# Nanobody variants against a Micromonosporaceae PRC-barrel protein

Target, a PRC-barrel domain-containing protein from Micromonosporaceae: MSTYSGDLVGRALHARDNRPAGRITAVYHYPVVMCAPAGAVAVSSGLLRRSRLVDLQDADVVDGVLTVPHDRDTIRRAPHAGLGGGGTLSEPDAAKVREHYRSAAQPV

Starting nanobody (VHH): EVQLVESGGRLVRTGGSLRLSCAASGFTFDILQMGWFRQAPGKEREVVAAIAVVTDTTTHASFVKGRFTISRDNAKNTVYLQMNSLKPEDTAVYYCAAATTVGSIGPEAYKYWGQGTQVTVSS

Computed backbone of the complex, before any changes:
Amino acid sequence: MSTYSGDLVGRALHARDNRPAGRITAVYHYPVVMCAPAGAVAVSSGLLRRSRLVDLQDADVVDGVLTVPHDRDTIRRAPHAGLGGGGTLSEPDAAKVREHYRSAAQPV
Amino acid sequence: EVQLVESGGRLVRTGGSLRLSCAASGFTFDILQMGWFRQAPGKEREVVAAIAVVTDTTTHASFVKGRFTISRDNAKNTVYLQMNSLKPEDTAVYYCAAATTVGSIGPEAYKYWGQGTQVTVSS
Repeated sequence: MSTYSGDLVGRALHARDNRPAGRITAVYHYPVVMCAPAGAVAVSSGLLRRSRLVDLQDADVVDGVLTVPHDRDTIRRAPHAGLGGGGTLSEPDAAKVREHYRSAAQPV
Repeated sequence: EVQLVESGGRLVRTGGSLRLSCAASGFTFDILQMGWFRQAPGKEREVVAAIAVVTDTTTHASFVKGRFTISRDNAKNTVYLQMNSLKPEDTAVYYCAAATTVGSIGPEAYKYWGQGTQVTVSS
């Protein structure tokens, strides 16, 4: 069993190529109907800055740090997290997040 | 090294319920996703359900949606499969699996596997 449960908030998150992207401020679930088991996190890159939603599809742990296969610029352009501090994203918000990261992963 | 041990498989009647457990031991820090799979004789191993252990996000295969539920108890390093309204076609060996990545739920995504527990559903 993973030791990650209950303590993700406050941990660092890294972008592709092990680049720092910020700290996790909240954990989100996608609605069950979307069949997206990875979920998402809100990540802030600075004190008092609005958090960005980061899809966890294909995340792994590199040197003890949760790491996502997204470019740091993709994260910086992602939808903002709301003020709720976690829970299940609405279907429209979840769709927006999933589409953002899916479109960014396409070859140019 | 991660080791997974399934338990709870047994013979039950059609319409019955069963709860499978999977205990994880060893180095589990990098485990991000757990899953339940099943394999009936002469069939390919198939995903039943998955849980992203970092976010508690769950997914269930369409054939078991509404009847089976994956869950976990992080304090006990245990993942469960609650199986309700069992049918003879649910007869299979059920496997627990663990992945060091999250998101892809097919068997190719999982690095560690248990030895399986037999579930048999009689008419």

Residues are numbered sequentially along each chain, without an antibody numbering scheme. All structures and outcomes here come from a prediction model, and none has been tested experimentally.

The site combines hydrophobic target residues, including Val27, Pro37, Ala38 and Val61, with the acidic Asp58, Asp60 and Asp63. In the starting design, the binder's CDR1 lies against target Val61, CDR2 reaches Val27, His29 and Pro37, and CDR3 forms backbone hydrogen bonds with Asp58 and Ala59. The framework touches the target's N-terminus. Each mutant is compared with the parent sequence, meaning the best design up to that point.

## Phe29 to Tyr

Binder Phe29, in CDR1, rests against target Val61 and Gly64. Tyrosine adds a hydroxyl to its ring. The mutation is predicted to be beneficial, and Tyr29 enters the parent sequence.

The binder shifts, and Tyr29 lies against target Arg11, to which its backbone also hydrogen bonds. Binder Leu32 trades target Asp60 for Ala59, and Val54 replaces Thr55 against target Val27. The gain may owe as much to this repositioning as to the tyrosine's own contacts.

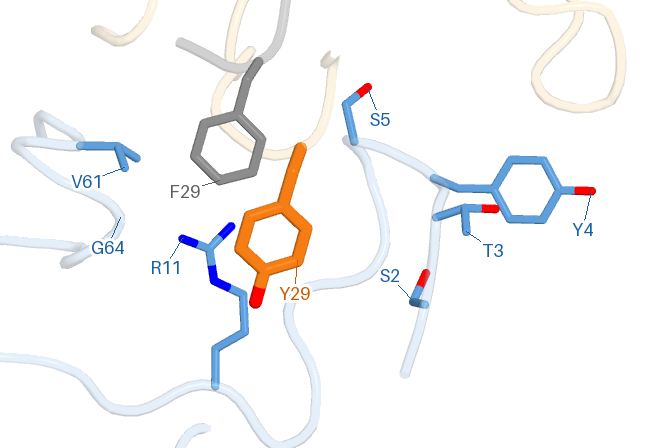
Phe29 to Tyr, with the old side chain in gray, the new one in orange, and target residues including Arg11, Val61 and Gly64 in blue. Here and below, any dashes link polar atoms that lie close in one sampled model; only those that persist from model to model count as bonds in the text.

## Leu32 to Phe

Leu32, also in CDR1, touches target Ala59 and Val61. With phenylalanine in its place, the nanobody is far less likely to bind, by the model, and the parent sequence keeps leucine.

The mutant cannot be placed reliably on the target, so there are no new contacts to interpret. A rigid aromatic ring may not fit the space that leucine occupies.

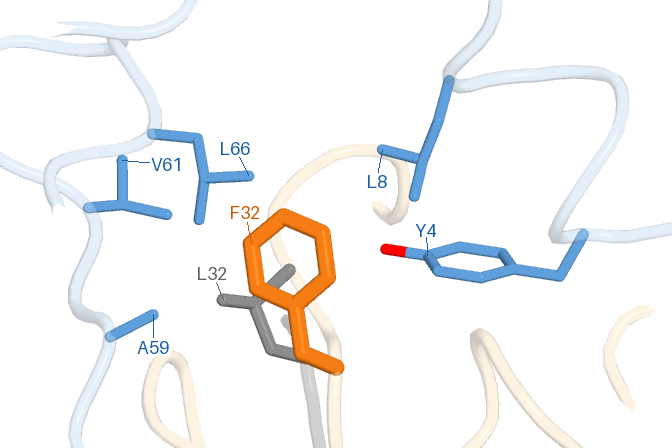
Leu32 to Phe, shown with target Leu8, Ala59, Val61 and Leu66.

## Val102 to Ile

In CDR3, Val102 contacts target Ala38 and Leu56 while its backbone pairs with that of Asp58 and Ala59. Isoleucine keeps the beta branch and adds a carbon. The calculation favors this mutant, which becomes the parent sequence.

Ile102 retains those interactions and also presses against target Ala59. The binder shifts again, bringing its Val53 to target Tyr4 and returning its Thr55 to target Val27. The longer side chain probably fills the hydrophobic space more completely without disturbing the backbone pairing.

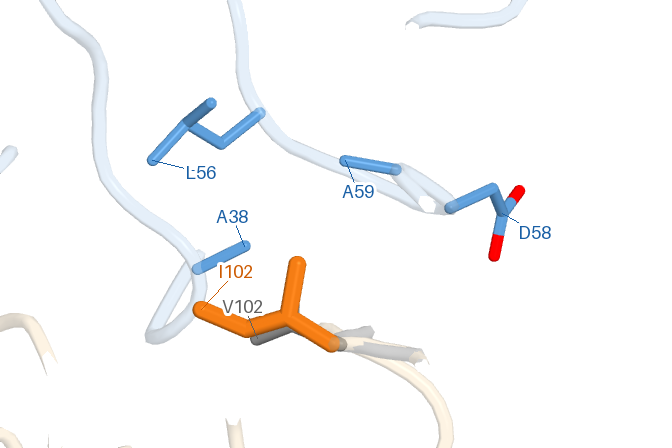
Val102 to Ile among target Ala38, Leu56, Asp58 and Ala59.

## Tyr29 to Glu

Binder Tyr29, which lies against target Arg11, is replaced by negatively charged glutamate. The change is predicted to be strongly deleterious, so Tyr29 stays.

Glu29 forms no salt bridge with the arginine, nor any other lasting target contact. In CDR3, Thr100 loses its hydrogen bonds to target Asp60 and Val61. An added negative charge may be unwelcome at a site rich in aspartates, although the contacts show no direct repulsion.

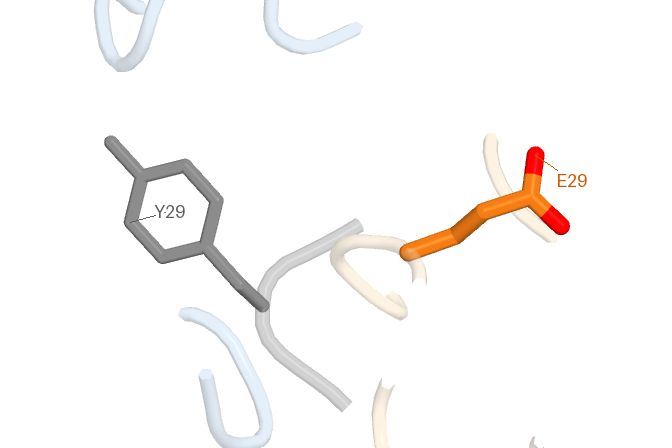
Tyr29 to Glu, with the old binder laid onto the new pose and no target residue close enough to draw.

## Tyr29 to Lys

Lysine puts a positive charge at the same CDR1 position, where tyrosine meets target Arg11. This mutation is predicted to be neutral and is not carried forward.

Lys29 only grazes the arginine. Elsewhere, binder Thr55 and Gly103 gain hydrogen bonds to the target, while Thr57 loses its bond to target Pro37. The ring's contact with Arg11 appears dispensable, which suggests that glutamate's penalty involves more than losing the ring.

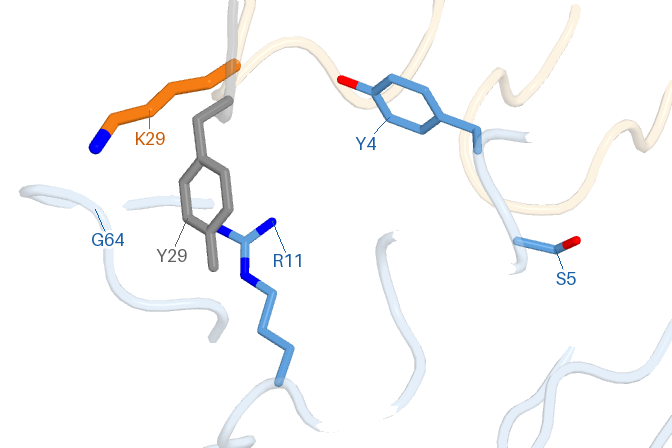
Tyr29 to Lys, with target Tyr4, Ser5, Arg11 and Gly64.

## Val54 to Leu

Val54, in CDR2, sits against target Leu8. Leucine is longer and branches farther from the backbone. The mutant is predicted to bind much worse, and valine is retained.

The model finds no dependable arrangement for this complex. Both residues are hydrophobic, so shape is the likelier cause, but there are no contacts to confirm it.

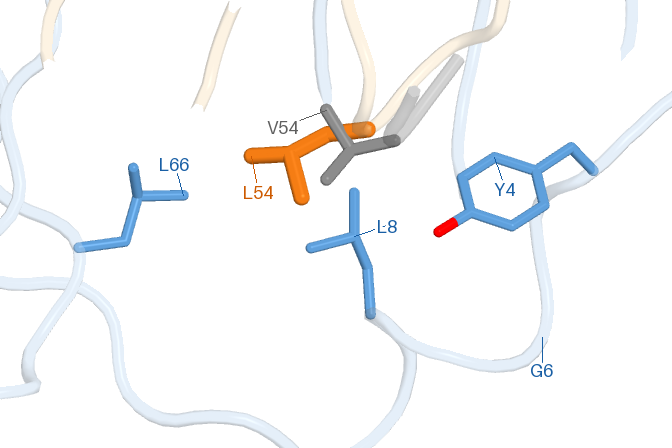
Val54 to Leu, shown with target Tyr4, Gly6, Leu8 and Leu66.

## Val54 to Gln

Glutamine offers a flexible, polar side chain where binder Val54 meets target Leu8. It is disfavored by the calculation, leaving the parent sequence unchanged.

Gln54 still touches target Leu8 and hydrogen bonds to the backbone of Gly6. Binder Asp30 gains a salt bridge with target Arg11 and a hydrogen bond to the backbone of Asp63, but also approaches that residue's negative charge. Binder Thr55 leaves target Val27, and Thr57 loses its hydrogen bond to target Pro37. The new polar interactions apparently do not repay the disturbance to CDR2.

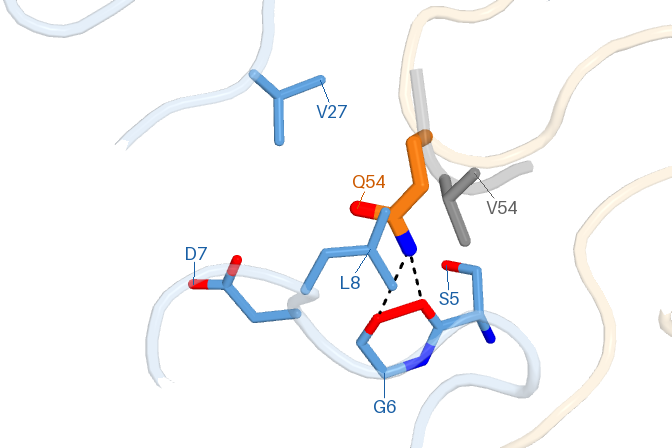
Val54 to Gln, with target residues including Gly6, Leu8 and Val27.

## Thr57 to Gln

Binder Thr57, in CDR2, touches target Pro37 and hydrogen bonds to its backbone. Exchanging it for the longer glutamine is predicted to leave binding about the same, and threonine stays.

The new side chain reaches target His29, Tyr30 and the stretch from Ala36 to Gly39, bonding to the backbones of Tyr30 and Ala36. Binder Thr100, however, loses its hydrogen bond to target Asp60. That loss, or the cost of ordering a flexible side chain, may cancel the benefit of the broader contact.

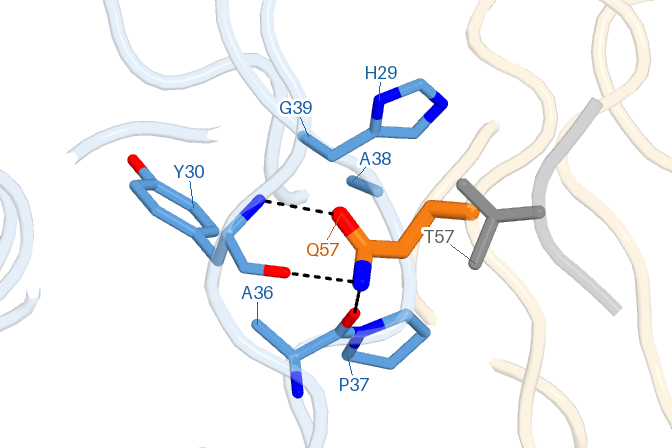
Binder Thr57 to Gln beside target His29, Tyr30 and Ala36 through Gly39.

## Thr55 to Ile

Thr55, in CDR2, contacts target Val27, and its backbone hydrogen bonds to His29. Isoleucine is likewise beta-branched, but larger and without a hydroxyl. The mutation is predicted to stabilize the complex, and it joins Tyr29 and Ile102 in the parent sequence.

Ile55 keeps the old interactions and extends to target Ala38 and Leu56, which binder Ile102 also touches. In CDR3, Gly103 gains a backbone hydrogen bond to target Gln57, and Ile105 meets target Pro37, although binder Thr57 loses its hydrogen bond to that proline. The likely benefit is that CDR2 and CDR3 now cover the same hydrophobic patch together.

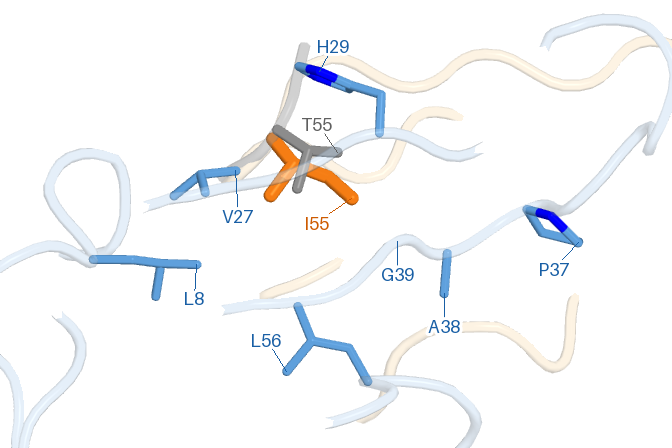
Thr55 to Ile, with target residues including Val27, His29, Ala38 and Leu56.

## Ile105 to Trp

Ile105, in CDR3, leans on target Pro37. Tryptophan supplies a broad aromatic ring of the kind that often stacks on proline. By the model, this mutant is less likely to bind, and it is set aside.

Trp105 touches the same proline and finds no further partner. Its bulk may carry a cost with no return, but the contacts do not explain the decline.

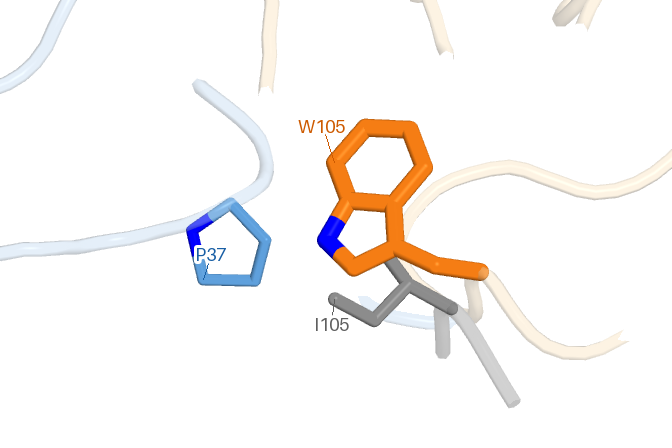
Ile105 to Trp next to target Pro37.

## Val54 to Phe

In the current parent sequence, binder Val54 touches target Ser5 and Leu8. Substituting phenylalanine is predicted to destabilize the complex, so valine remains.

The ring reaches target Gly6, Leu8 and Leu56, but binder Ile55 loses target Ala38 and binder Ile105 loses target Pro37. A larger residue here plausibly displaces its neighbors. Size cannot be the whole explanation, since leucine fares worse than the bulkier phenylalanine.

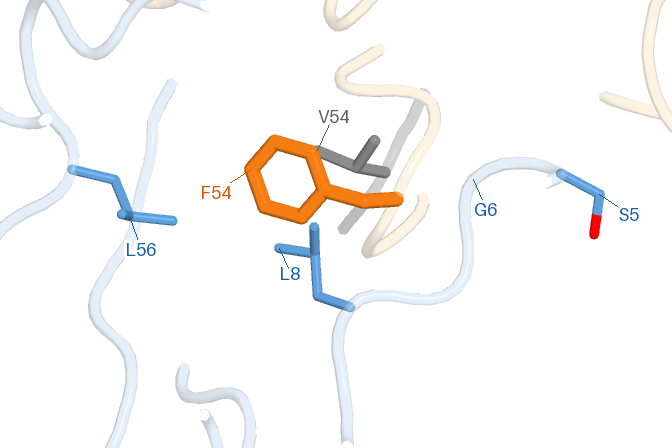
Val54 to Phe among target Ser5, Gly6, Leu8 and Leu56.

## Leu32 to Lys

Binder Leu32 now contacts target Val61. Lysine replaces its branched hydrocarbon with a long chain ending in a positive charge. The calculation strongly disfavors the mutation, and it is dropped.

No reliable binding geometry emerges. A reasonable inference is that the largely hydrophobic surroundings cannot compensate a charged group for the water it would shed.

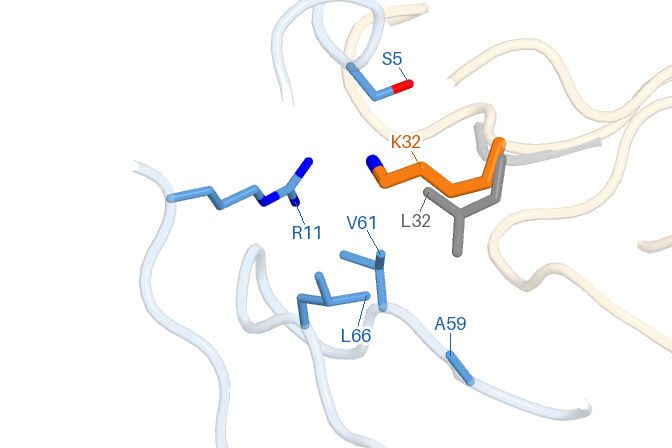
Leu32 to Lys, with the mutant laid onto the earlier design's pose near target Arg11, Ala59, Val61 and Leu66.

## Gly103 to Ser

Gly103, in CDR3, hydrogen bonds through its backbone to target Gln57. Serine introduces a small polar side chain. The predicted effect is severely destabilizing, and the parent sequence keeps glycine.

Ser103 preserves the hydrogen bond and touches target Asp58. However, neighboring Ile102 comes away from target Leu56 and Ala59, and binder Thr100 loses its bond to target Asp60. Glycine probably permits a close approach or a backbone conformation that seats the rest of the loop.

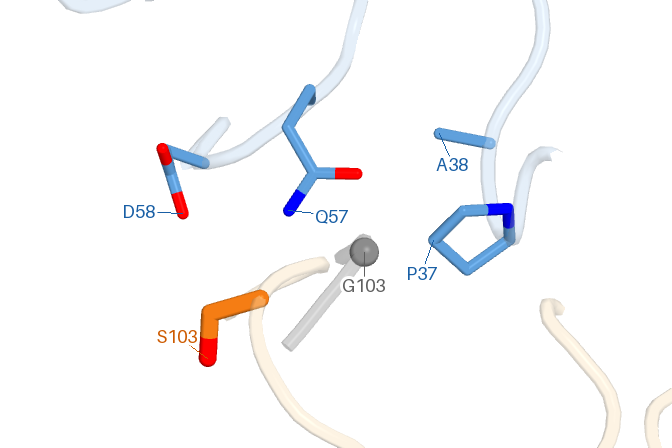
Gly103 to Ser, with target Pro37, Ala38, Gln57 and Asp58.

## Thr28 to Phe

Thr28, in CDR1, makes only glancing contact with target Thr3 and Tyr4. A phenylalanine here is neither favored nor disfavored by the calculation, and it is not adopted.

Phe28 settles against target Tyr4 with no other change at the interface. The position seems peripheral enough that added contact counts for little.

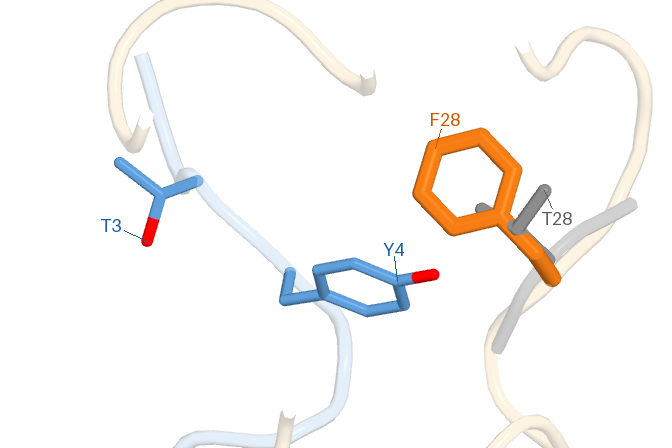
Thr28 to Phe beside target Thr3 and Tyr4.

## Ile105 to Leu

Binder Ile105, against target Pro37, is changed to its isomer leucine. The mutant is predicted to bind about as well as the parent sequence, which retains isoleucine.

Leu105 makes the same contact with the proline. Taken with the tryptophan result, this suggests that a medium aliphatic residue suffices and that its branching matters little.

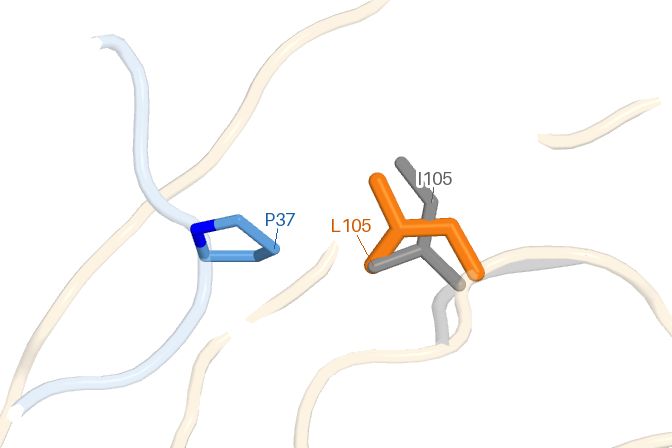
Ile105 to Leu next to target Pro37.

## Leu32 to Ile

The reverse exchange, leucine to isoleucine, is made at CDR1 position 32, which touches target Val61. It is predicted to be deleterious, and Leu32 stays.

Ile32 still meets target Val61, while binder Asp30 moves against target Val62 and Asp63, bringing like charges together. Branching nearer the backbone may nudge CDR1 into a less favorable position. An isomer swap tolerated at one position can thus be costly at another.

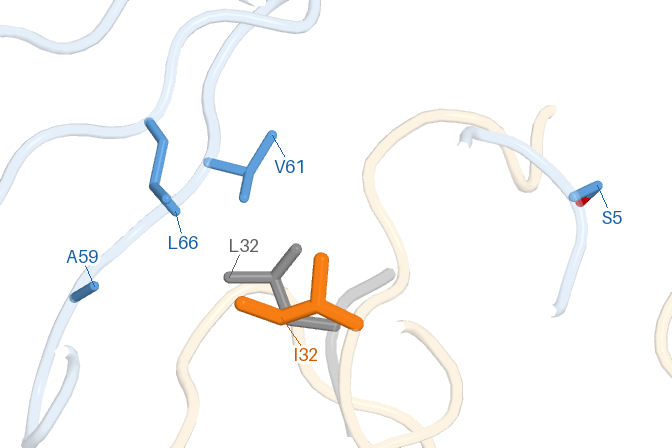
Leu32 to Ile among target Ser5, Ala59, Val61 and Leu66.

## Ile102 to Ala

Binder Ile102 fits against target Ala38, Leu56 and Ala59, with backbone hydrogen bonds to Asp58 and Ala59. Alanine cuts its side chain to a methyl group. The model rates this mutant far less likely to bind, so isoleucine is kept.

The backbone bonds of Ala102 survive, but its side-chain contacts vanish. Binder Gly103 also loses its bond to target Gln57, and Ile105 leaves target Pro37. Backbone pairing alone seems insufficient: the order of alanine, valine and isoleucine points to hydrophobic filling as the deciding feature.

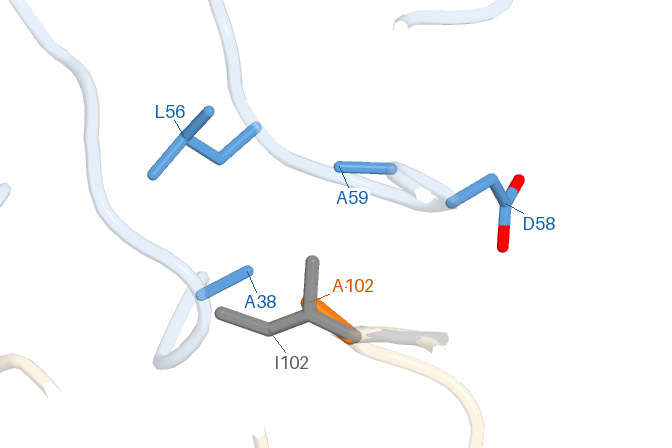
Ile102 to Ala, with target Ala38, Leu56, Asp58 and Ala59.

## Tyr29 to Ser

Binder Tyr29 now lies against target Tyr4 and Arg11. Serine keeps a hydroxyl but removes the ring. The predicted effect is neutral, and the parent sequence is unchanged.

Ser29 merely brushes target Arg11. As with lysine, losing the ring costs little, so tyrosine's advantage over phenylalanine probably does not come from aromatic contact.

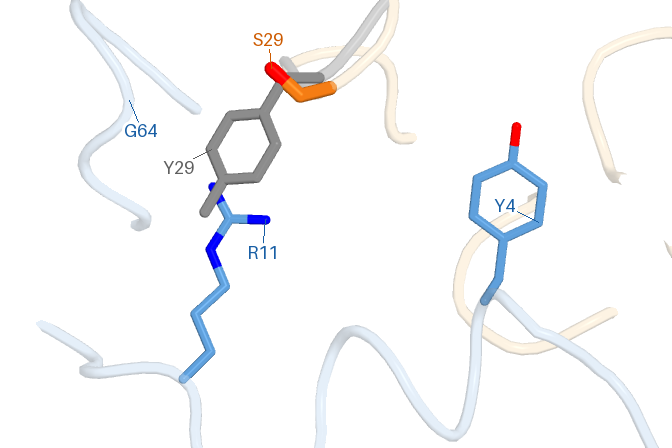
Tyr29 to Ser, shown with target Tyr4, Arg11 and Gly64.

## Leu32 to Asp

Aspartate places a short, negatively charged side chain where binder Leu32 meets target Val61. This mutation is predicted to destabilize the complex greatly and is not retained.

The model cannot settle on a placement for the mutant. Losing hydrophobic contact and burying a charge are the likely costs. Because lysine is also strongly disfavored, the sign of the charge appears secondary.

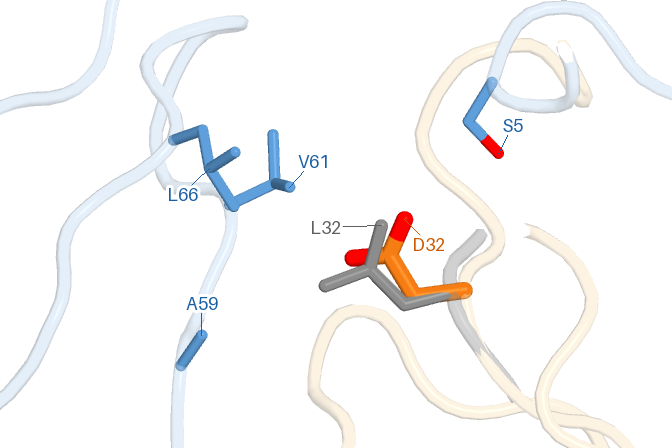
Leu32 to Asp, with the mutant laid onto the earlier design's pose near target Ser5, Ala59, Val61 and Leu66.

## Phe29 to Tyr, Thr55 to Ile and Val102 to Ile together

The best design in the series carries these three mutations. It is predicted to bind far better than the starting nanobody, and the model is confident in its interface.

Final sequence: EVQLVESGGRLVRTGGSLRLSCAASGFTYDILQMGWFRQAPGKEREVVAAIAVVIDTTTHASFVKGRFTISRDNAKNTVYLQMNSLKPEDTAVYYCAAATTIGSIGPEAYKYWGQGTQVTVSS

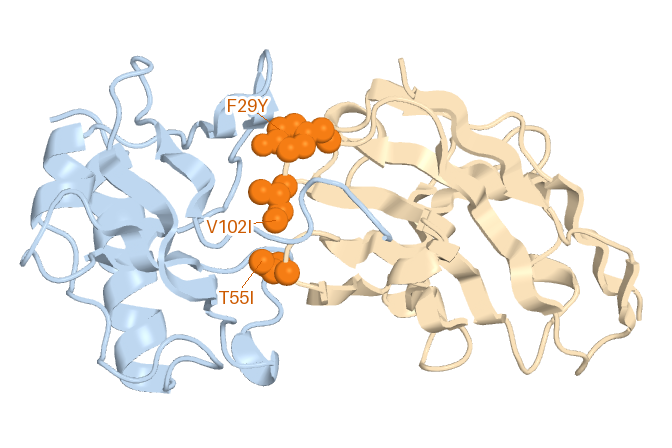
The whole final complex, with the target in pale blue, the binder in pale orange, and the side chains that differ from the start as orange spheres.

## What this target wants from a binder

The predictions favor branched hydrophobic side chains on the target patch formed by Val27, Ala38, Leu56 and Ala59. Isoleucine is the best residue tried at both binder positions 55 and 102. Around this core, binder Thr100 and Ile102 pair with the target backbone at Val61, Asp58 and Ala59, while binder Thr100 and Ser104 hydrogen bond to target Asp60 and Asp58, respectively. Glycine at binder position 103 appears to keep this loop seated. Framework Arg72 and Asn74 also bond to target Ser2, though no mutant tests their contribution.

The calculation is particular about shape at binder positions 32 and 54, preferring leucine against target Val61 and valine against target Leu8 over every replacement tried. It is more permissive elsewhere in the binder. Position 29 accepts tyrosine, lysine or serine, position 105 accepts isoleucine or leucine, and extra contact from positions 28 and 57 brings no predicted gain.

The changes to avoid, by the model, are charge, an aromatic ring or beta branching at binder position 32, larger residues at 54, truncation at 102, a side chain even as small as serine's at 103, tryptophan at 105 and glutamate at 29.